# Side-chain replacements in a nanobody directed at a PaaI family thioesterase

The target was a PaaI family thioesterase from Bacteroidales.

Target sequence: MEEKEHIHYDQFAKNSGIKLVEAKNGEAIAKMEIRNMHLNGLNLVHGGALFTLADFTLGAAVNSLGGAHVTMSASIHYVKSAKEGTLIGISKQVSAGRTIATYDVEIRLEATNDLIAIVRGNSFKKS

Starting nanobody sequence: QVQLQESGGGLVQPGGSLRLSCAASGTLADRFALGWYRQAPGKERELVASIFGEDDTTYAESVEGRFTISRDNVKNTLYLQMNSLKPEDTAMYYCRDWQSGSWGQGTQVTVSS

Predicted structure:
């Protein structure tokens, strides 16, 4: 099973407006234009939307190594609020074993390069 | 690690043109997300233009129609063509590789009558 096939069928990410820029050699970049659907009751980007972008980016990165992987655990730290513009998710591989990989994902605002959130996550290879 | 080096800045009169170059120590063809940012004295660094993938370009509203980002993977160089320069374009210009998080050291552009 190809890693790009899993990414192309991610309906939650698609409906959230997440676009894959590239996934190659265990790293990935994705982007999401902030729309009204992403905002919480304070008109700031919902923490769940930020997590979705980060989880998608992590999955794209690890699946570019081949096989099918799922997120086993992740923690997110929200550093700065955002309300408009384009968010960029950038993976950084911390380690990759045969079965378990660990990644950092930064979410930054394209216009200012401000750090909005950071995620550390672990993936598990299912097949 | 990608090392980035900008060049092509200088002093120019309003209405003039400059072409900035950013040389990369690695292979630019493998870079998915590149851009130019600028920082004027006392201000925050801000996006000027980006190119994600092959042709997904974004420009700051203040430069749209005047500046063009491009890349030459054979010469391993990212370019910013700046036309119709204005005093408010005066800043240190930095190239950025999103994938590695690297910045160049910057090249100064000064637009003065």
């Amino acid at each position: 099973m190809e890693e790009k096939e899993h990414i192309h069928y991610d309906q939650f990410a698609k409906n959230s407006g997440i676009k894959l820029v590239e996934a190659k050699n265990g790293e990935a970049i994705a982007k999401m234009e902030i729309r009204n659907m992403h905002l919480n009751g304070l008109n700031l980007v919902h923490g769940g939307a930020l997590f979705t972008l980060a989880d998608f980016t992590l999955g794209a990165a690890v699946n570019s190594l081949g096989g099918a992987h799922v997120t086993m655990s992740a923690s997110i730290h929200y550093v700065k609020s955002a309300k408009e513009g384009t968010l960029i998710g950038i993976s950084k591989q911390v380690s990759a074993g045969r079965t378990i990989a660990t990644y950092d994902v930064e979410i930054r605002l394209e216009a200012t390069n401000d750090l909005i959130a950071i995620v550390r996550g672990n993936s598990f290879k299912k097949s | 690690q990608v090392q980035l080096q900008e060049s092509g800045g200088g002093l120019v009169q309003p209405g003039g043109s400059l072409r900035l170059s950013c040389a990369a120590s690695g292979t630019l063809a493998d870079r998915f997300a590149l851009g130019w940012y600028r920082q004027a004295p006392g201000k925050e660094r801000e996006l000027v233009a980006s190119i994600f993938g092959e042709d997904d370009t974004t420009y700051a509203e203040s430069v749209e129609g005047r500046f063009t980002i491009s890349r030459d993977n054979v010469k391993n160089t990212l370019y910013l063509q700046m036309n119709s320069l204005k005093p408010e374009d005066t800043a240190m210009y930095y190239c950025r590789d999103w994938q590695s998080g690297s910045w160049g050291q910057g090249t100064q552009v000064t637009v003065s009558s």

None of these nanobodies was made or assayed, so every structure and binding effect is a prediction.

## 1. A33S

The replacement A33S, in CDR1 of the starting nanobody, left computed binding essentially unchanged (residues are numbered sequentially along each chain, not by an antibody scheme). The alanine had only grazed target I29, and the serine grazed target V21 and I29. Its hydroxyl found no hydrogen-bonding partner on this nonpolar surface. The starting sequence remained the template, the best design so far and the basis of the next.

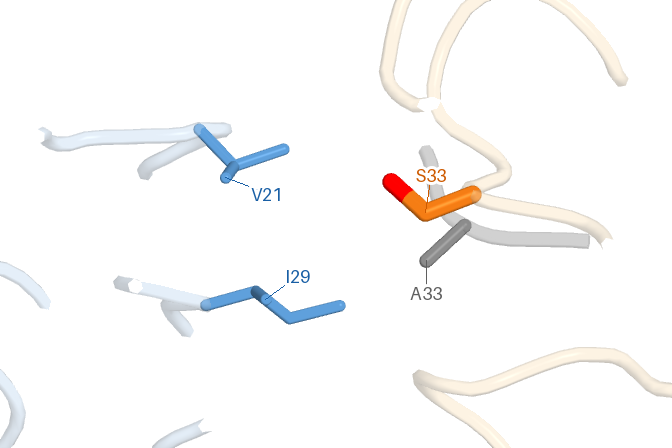
A33S beside target V21 and I29, with the old side chain in gray, the new one in orange and target residues in blue. Here and below, any dashes link polar atoms that lie close in one sampled model; the text goes by what most predictions agree on, which may be fewer bonds.

## 2. D30E

D30E, also in CDR1, was neither favored nor disfavored by the calculation. The aspartate had formed a salt bridge with target K24, whereas the longer glutamate made no lasting contact. Since the bridge disappeared at no evident cost, it probably contributed little. The template kept D30.

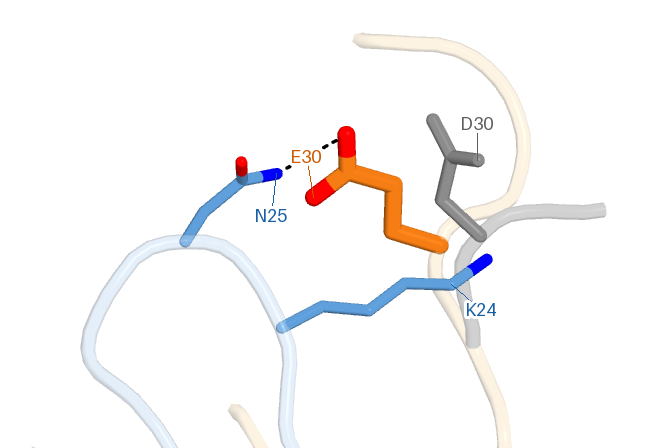
D30E with target K24 and N25.

## 3. D30T, A33L and S100T

Combining D30T and A33L in CDR1 with S100T in CDR3 produced a large predicted loss. In the template, these positions had supplied the salt bridge to target K24 and slight contacts with target I29 and K92, respectively. The new design could not be placed reliably on the target and was discarded. Leucine may have crowded a space that accepted alanine and serine, but no replacement was examined alone.

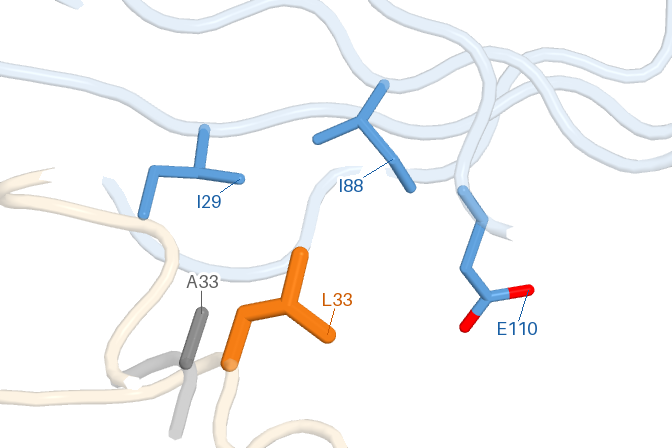
A33L with target I29, I88 and E110.

## 4. W98S

The modelled interaction became much weaker with W98S in CDR3. The tryptophan had lain against target I88, I90, R108, E110 and N113, and with serine no dependable binding orientation emerged. A small polar side chain presumably could not cover the two isoleucines, which suggested that this position was a hydrophobic anchor. The template was left as it was.

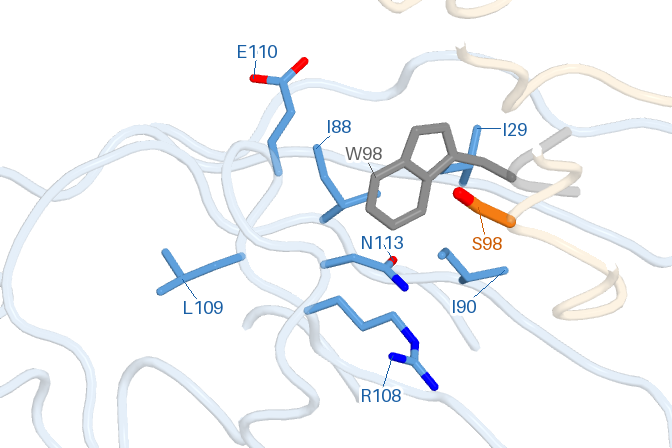
W98S with target I29, I88, I90, R108, L109, E110 and N113.

## 5. R96W

R96W in CDR3 gave a predicted gain. The arginine had hydrogen-bonded to target N113, but had also held its positive charge near target R108. Tryptophan packed against N113 instead, and binder framework residue Y37 came to rest on the same asparagine. Relief of charge repulsion, together with the added packing, probably outweighed the lost hydrogen bond. This design became the template.

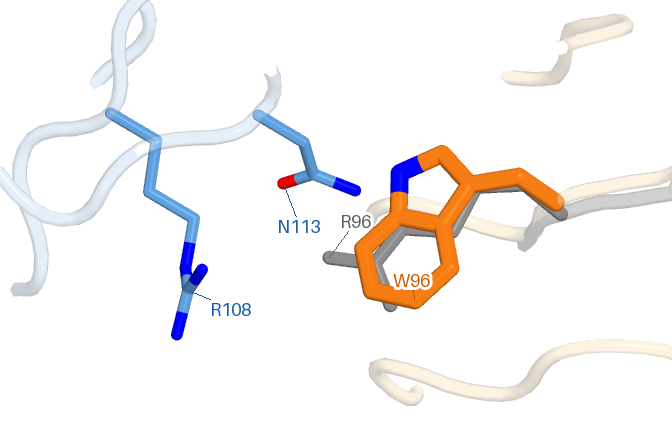
R96W with target R108 and N113.

## 6. F32Y

Computed binding held level after F32Y in CDR1. Both rings lay against target E22, and the tyrosine added a hydrogen bond to target K24. Such a bond may gain little when a lysine can interact equally well with water. The replacement was not carried forward.

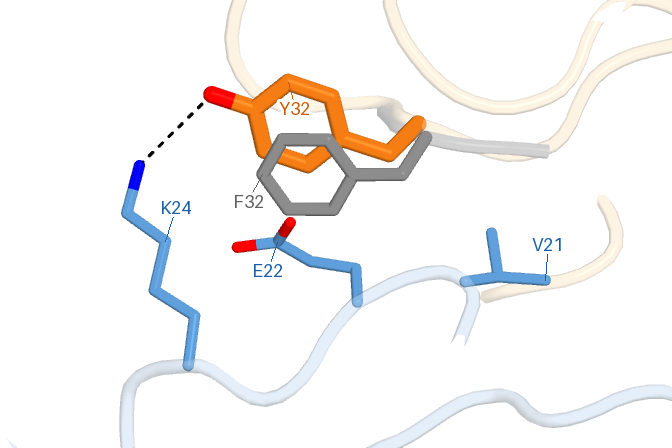
F32Y with target V21, E22 and K24.

## 7. A29S and D56E

Together, A29S in CDR1 and D56E in CDR2 made no appreciable difference to the modelled interaction. Neither alanine nor serine at binder position 29 engaged the target consistently. At position 56, glutamate preserved the aspartate's salt bridge with target K31, so the interface chemistry was much the same. The template did not change.

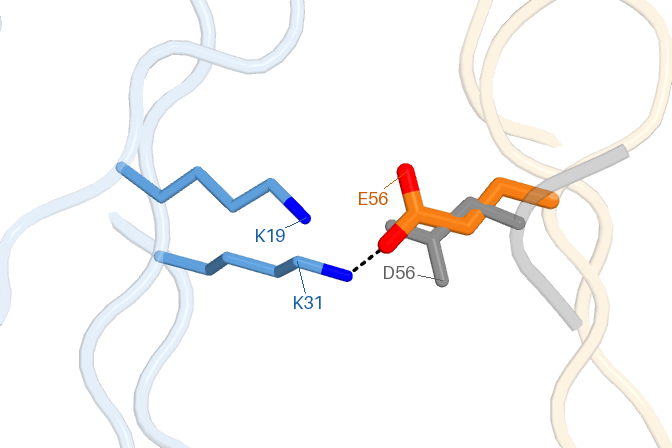
D56E with target K19 and K31.

## 8. F52M, D56E and G101S

The calculation favored the design carrying F52M and D56E in CDR2 and G101S in CDR3. The phenylalanine had covered target V21, K31 and I88, while methionine kept only V21, and binder E56 did not hold the bridge to target K31 in this model. Serine 101 hydrogen-bonded to target K92 and E106, where glycine had made no stable contact.

Elsewhere, binder F32 gained packing against target E27 and A28, and binder W96 against target R108, although binder S50 lost its hydrogen bond to target E110. The new bonds from S101 offered a plausible explanation, but their effect was not isolated. All three replacements entered the template.

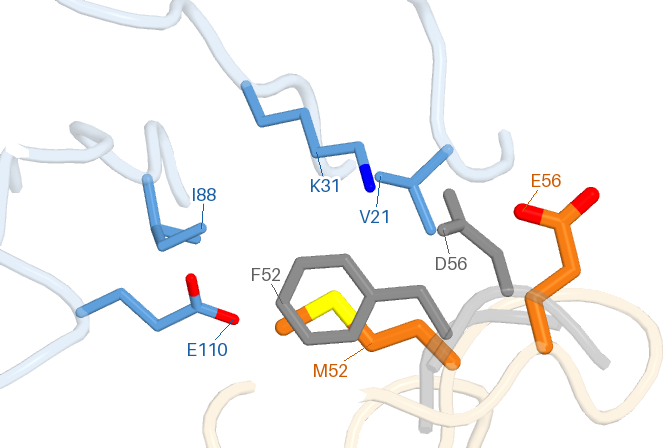
F52M and D56E with target V21, K31, I88 and E110.

## 9. A33S and W98Y

With A33S in CDR1 and W98Y in CDR3, computed binding went up. Position 33 still only brushed target I29. Tyrosine retained the packing on target I88 and I90, but gave up the tryptophan's contact with target E110 and its backbone hydrogen bond to target K92.

The framework also engaged more closely: binder Y37 and E44 packed against target T112, and binder R45 formed a salt bridge with target D114. Meanwhile, binder F32 lost its packing on target E22, E27 and A28. The smaller ring may have let the nanobody settle toward the target's E110–D114 loop, although A33S had proved neutral only on an earlier template and could have contributed here. Both replacements were kept.

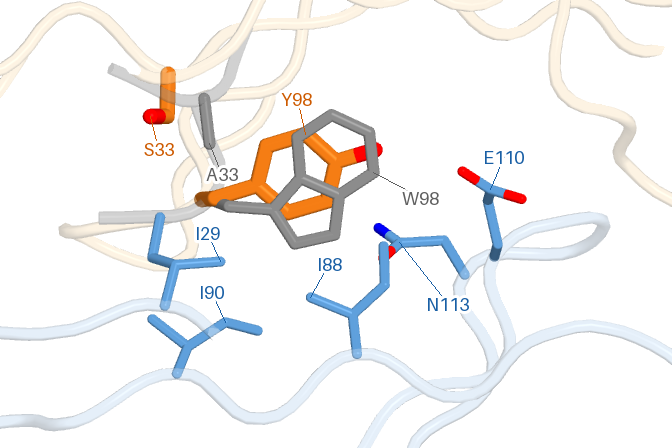
W98Y and A33S with target I29, I88, I90, E110 and N113.

## 10. M52E

M52E in CDR2 was strongly disfavored by the calculation. Methionine had rested on target V21 and K31 in the current template. Glutamate still touched V21 and formed a salt bridge with K31, but it approached the negatively charged target E110. Binder E56 also lost its own bridge to K31, which had reappeared in the template, while binder F32 regained contact with target E22. The new acid thus seemed to trade one ion pair for another while adding repulsion at a partly nonpolar site. M52 was retained.

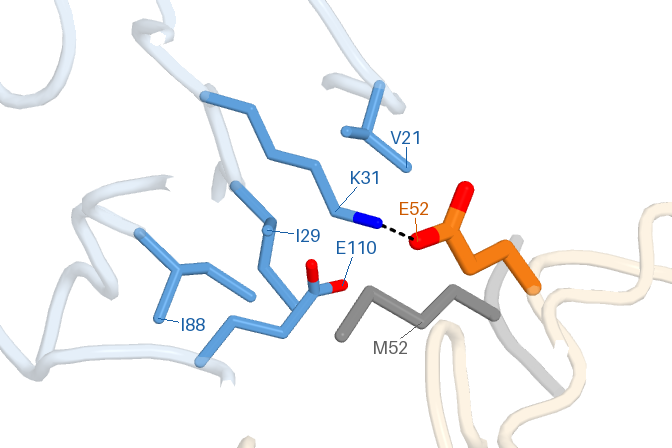
M52E with target V21, I29, K31, I88 and E110.

## 11. T58K, W96R and Y98F

A large predicted loss followed T58K in CDR2 with W96R and Y98F in CDR3. Lysine formed a salt bridge with target E110, which threonine had scarcely reached. However, arginine again placed a positive charge near target R108, despite bonding to target N113, and phenylalanine only skimmed target I29 and I90 where tyrosine had packed on I88 and I90. Binder E44 and R45 lost their hold on target T112 and D114. Repulsion and looser packing could both have contributed, and the design was dropped.

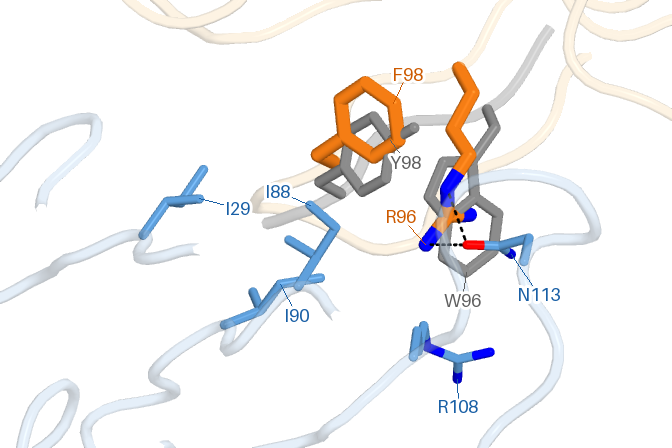
W96R and Y98F with target I29, I88, I90, R108 and N113.

## 12. T58S, W96R and Y98W

Computed binding fell sharply when T58S was combined with the reversions W96R and Y98W. In the template, W96 had packed on target R108 and N113, Y98 had covered target I88 and I90, and T58 had been peripheral. The new design gave no trustworthy arrangement, so its contacts could not explain the loss. The original R96 and W98 pair may have been unsuited to the other accumulated replacements, but an effect of T58S could not be excluded. The template stood.

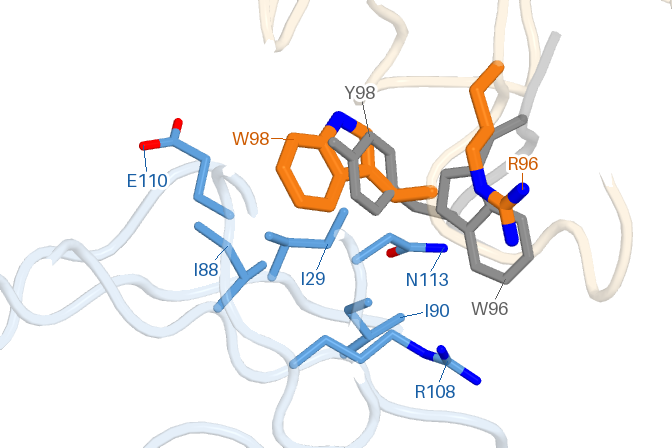
Y98W and W96R with target I29, I88, I90, R108, E110 and N113.

## 13. G53E and T58R

The CDR2 replacements G53E and T58R made the modelled interaction far weaker. Both original residues had made only glancing contacts. Glutamate bridged to target K24 but pressed against the acidic target E22, while arginine packed on target E110 and formed a salt bridge with it. Binder M52 lost its contact with target K31. Repulsion, or the loss of glycine's backbone freedom, may have outweighed the new ion pairs. Neither replacement was adopted.

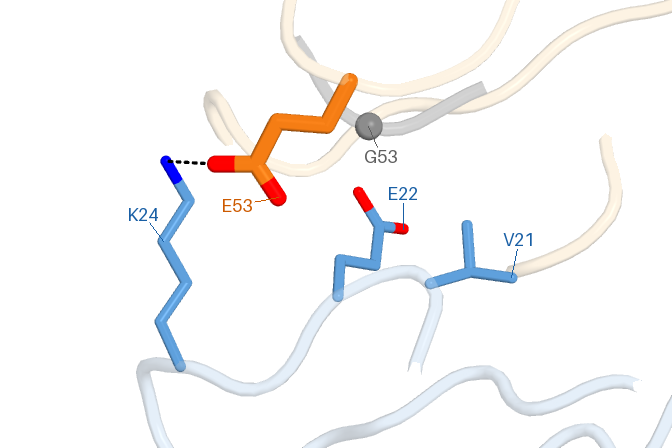
G53E with target V21, E22 and K24.

## 14. E54Y, W96N and Q99K

The design with E54Y in CDR2 and W96N and Q99K in CDR3 was heavily disfavored by the calculation. Binder E54 had hardly touched target E22, but W96 had packed on target R108 and N113. Binder Q99 had lain against target E27, hydrogen-bonded to the backbone of target S91 and made a backbone hydrogen bond to target K92. No convincing complex emerged after the replacements, perhaps because two well-engaged CDR3 side chains were altered at once. The template was unchanged.

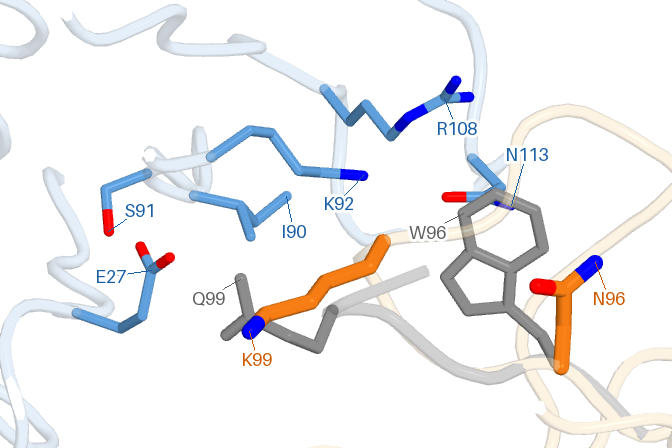
Q99K and W96N, laid onto the template's pose, with target E27, I90, S91, K92, R108 and N113.

## 15. D30N

D30N in CDR1 brought neither a predicted gain nor a loss. In this template the aspartate made only marginal contact with target K24 and N25, and asparagine merely grazed K24. The charge at this edge of the interface appeared dispensable, and D30 stayed in place.

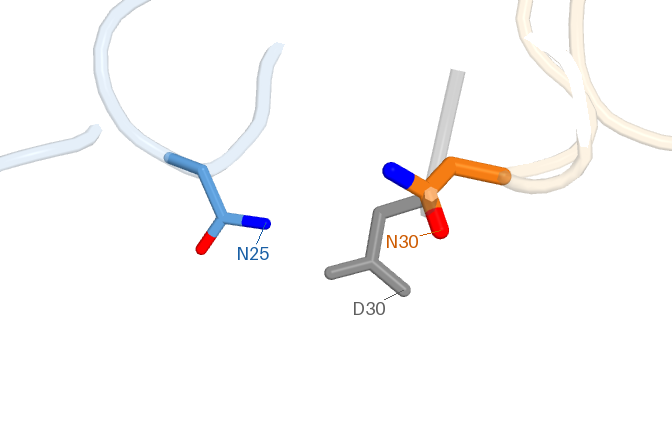
D30N with target N25.

## 16. T58W and Q99H

After T58W in CDR2 and Q99H in CDR3, computed binding went down steeply. Tryptophan made no persistent contact where threonine had brushed target K31 and E110. Histidine kept the packing on target E27 and the backbone bond to target K92, but lacked glutamine's bond to the backbone of target S91. Binder R31 gained contact with target K24, and binder E44 left target T112. Either the missing hydrogen bond or the bulk at position 58 could have been responsible, and the design was set aside.

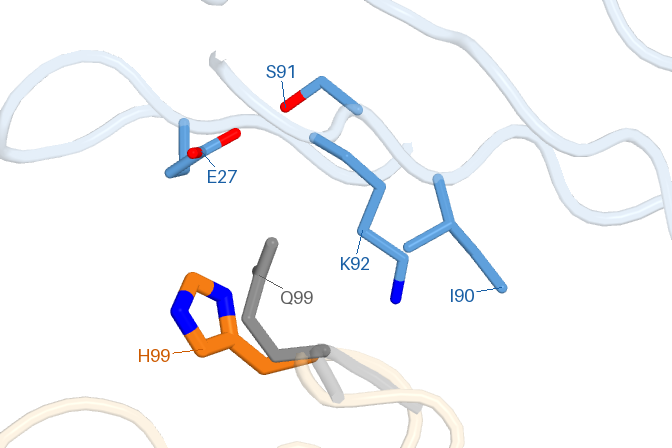
Q99H with target E27, I90, S91 and K92.

## The final design and the target's preferences

Design 9 was the best overall. It carried A33S, F52M, D56E, R96W, W98Y and G101S, its interface was modelled with confidence, and the calculation favored it by a wide margin over the starting nanobody.

Final sequence: QVQLQESGGGLVQPGGSLRLSCAASGTLADRFSLGWYRQAPGKERELVASIMGEDETTYAESVEGRFTISRDNVKNTLYLQMNSLKPEDTAMYYCWDYQSSSWGQGTQVTVSS

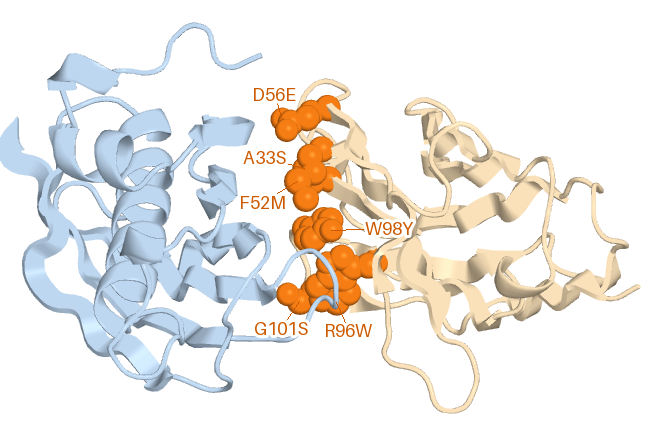
The final complex, with the target in pale blue, the nanobody in pale orange and side chains that differ from the start as orange spheres.

The predictions favored an interface carried largely by CDR3. At binder position 96, a neutral tryptophan against target R108 and N113 was preferred to arginine, the only gain traced to a single replacement. Position 98 appeared to need an aromatic ring over target I88 and I90, with tyrosine in the best design. Polar Q99 and S101 supplied hydrogen bonds to target S91, K92 and E106.

In CDR2, the favored arrangement placed a nonpolar residue at position 52 against target V21 and K31, and an acid at position 56 paired with that lysine. Framework residues Y37, E44, R45, L47 and W103, which were never varied, held the target's E110–D114 loop through packing, hydrogen bonds to its backbone and a salt bridge. Conservative replacements in CDR1 mattered little by themselves.

The predictions argued against serine at binder position 98, arginine at 96 and glutamate at 52. Every design that altered G53, T58 or Q99 also lost computed binding, although always with other replacements present. Added salt bridges did not rescue designs that also brought like charges together near target E22, R108 or E110.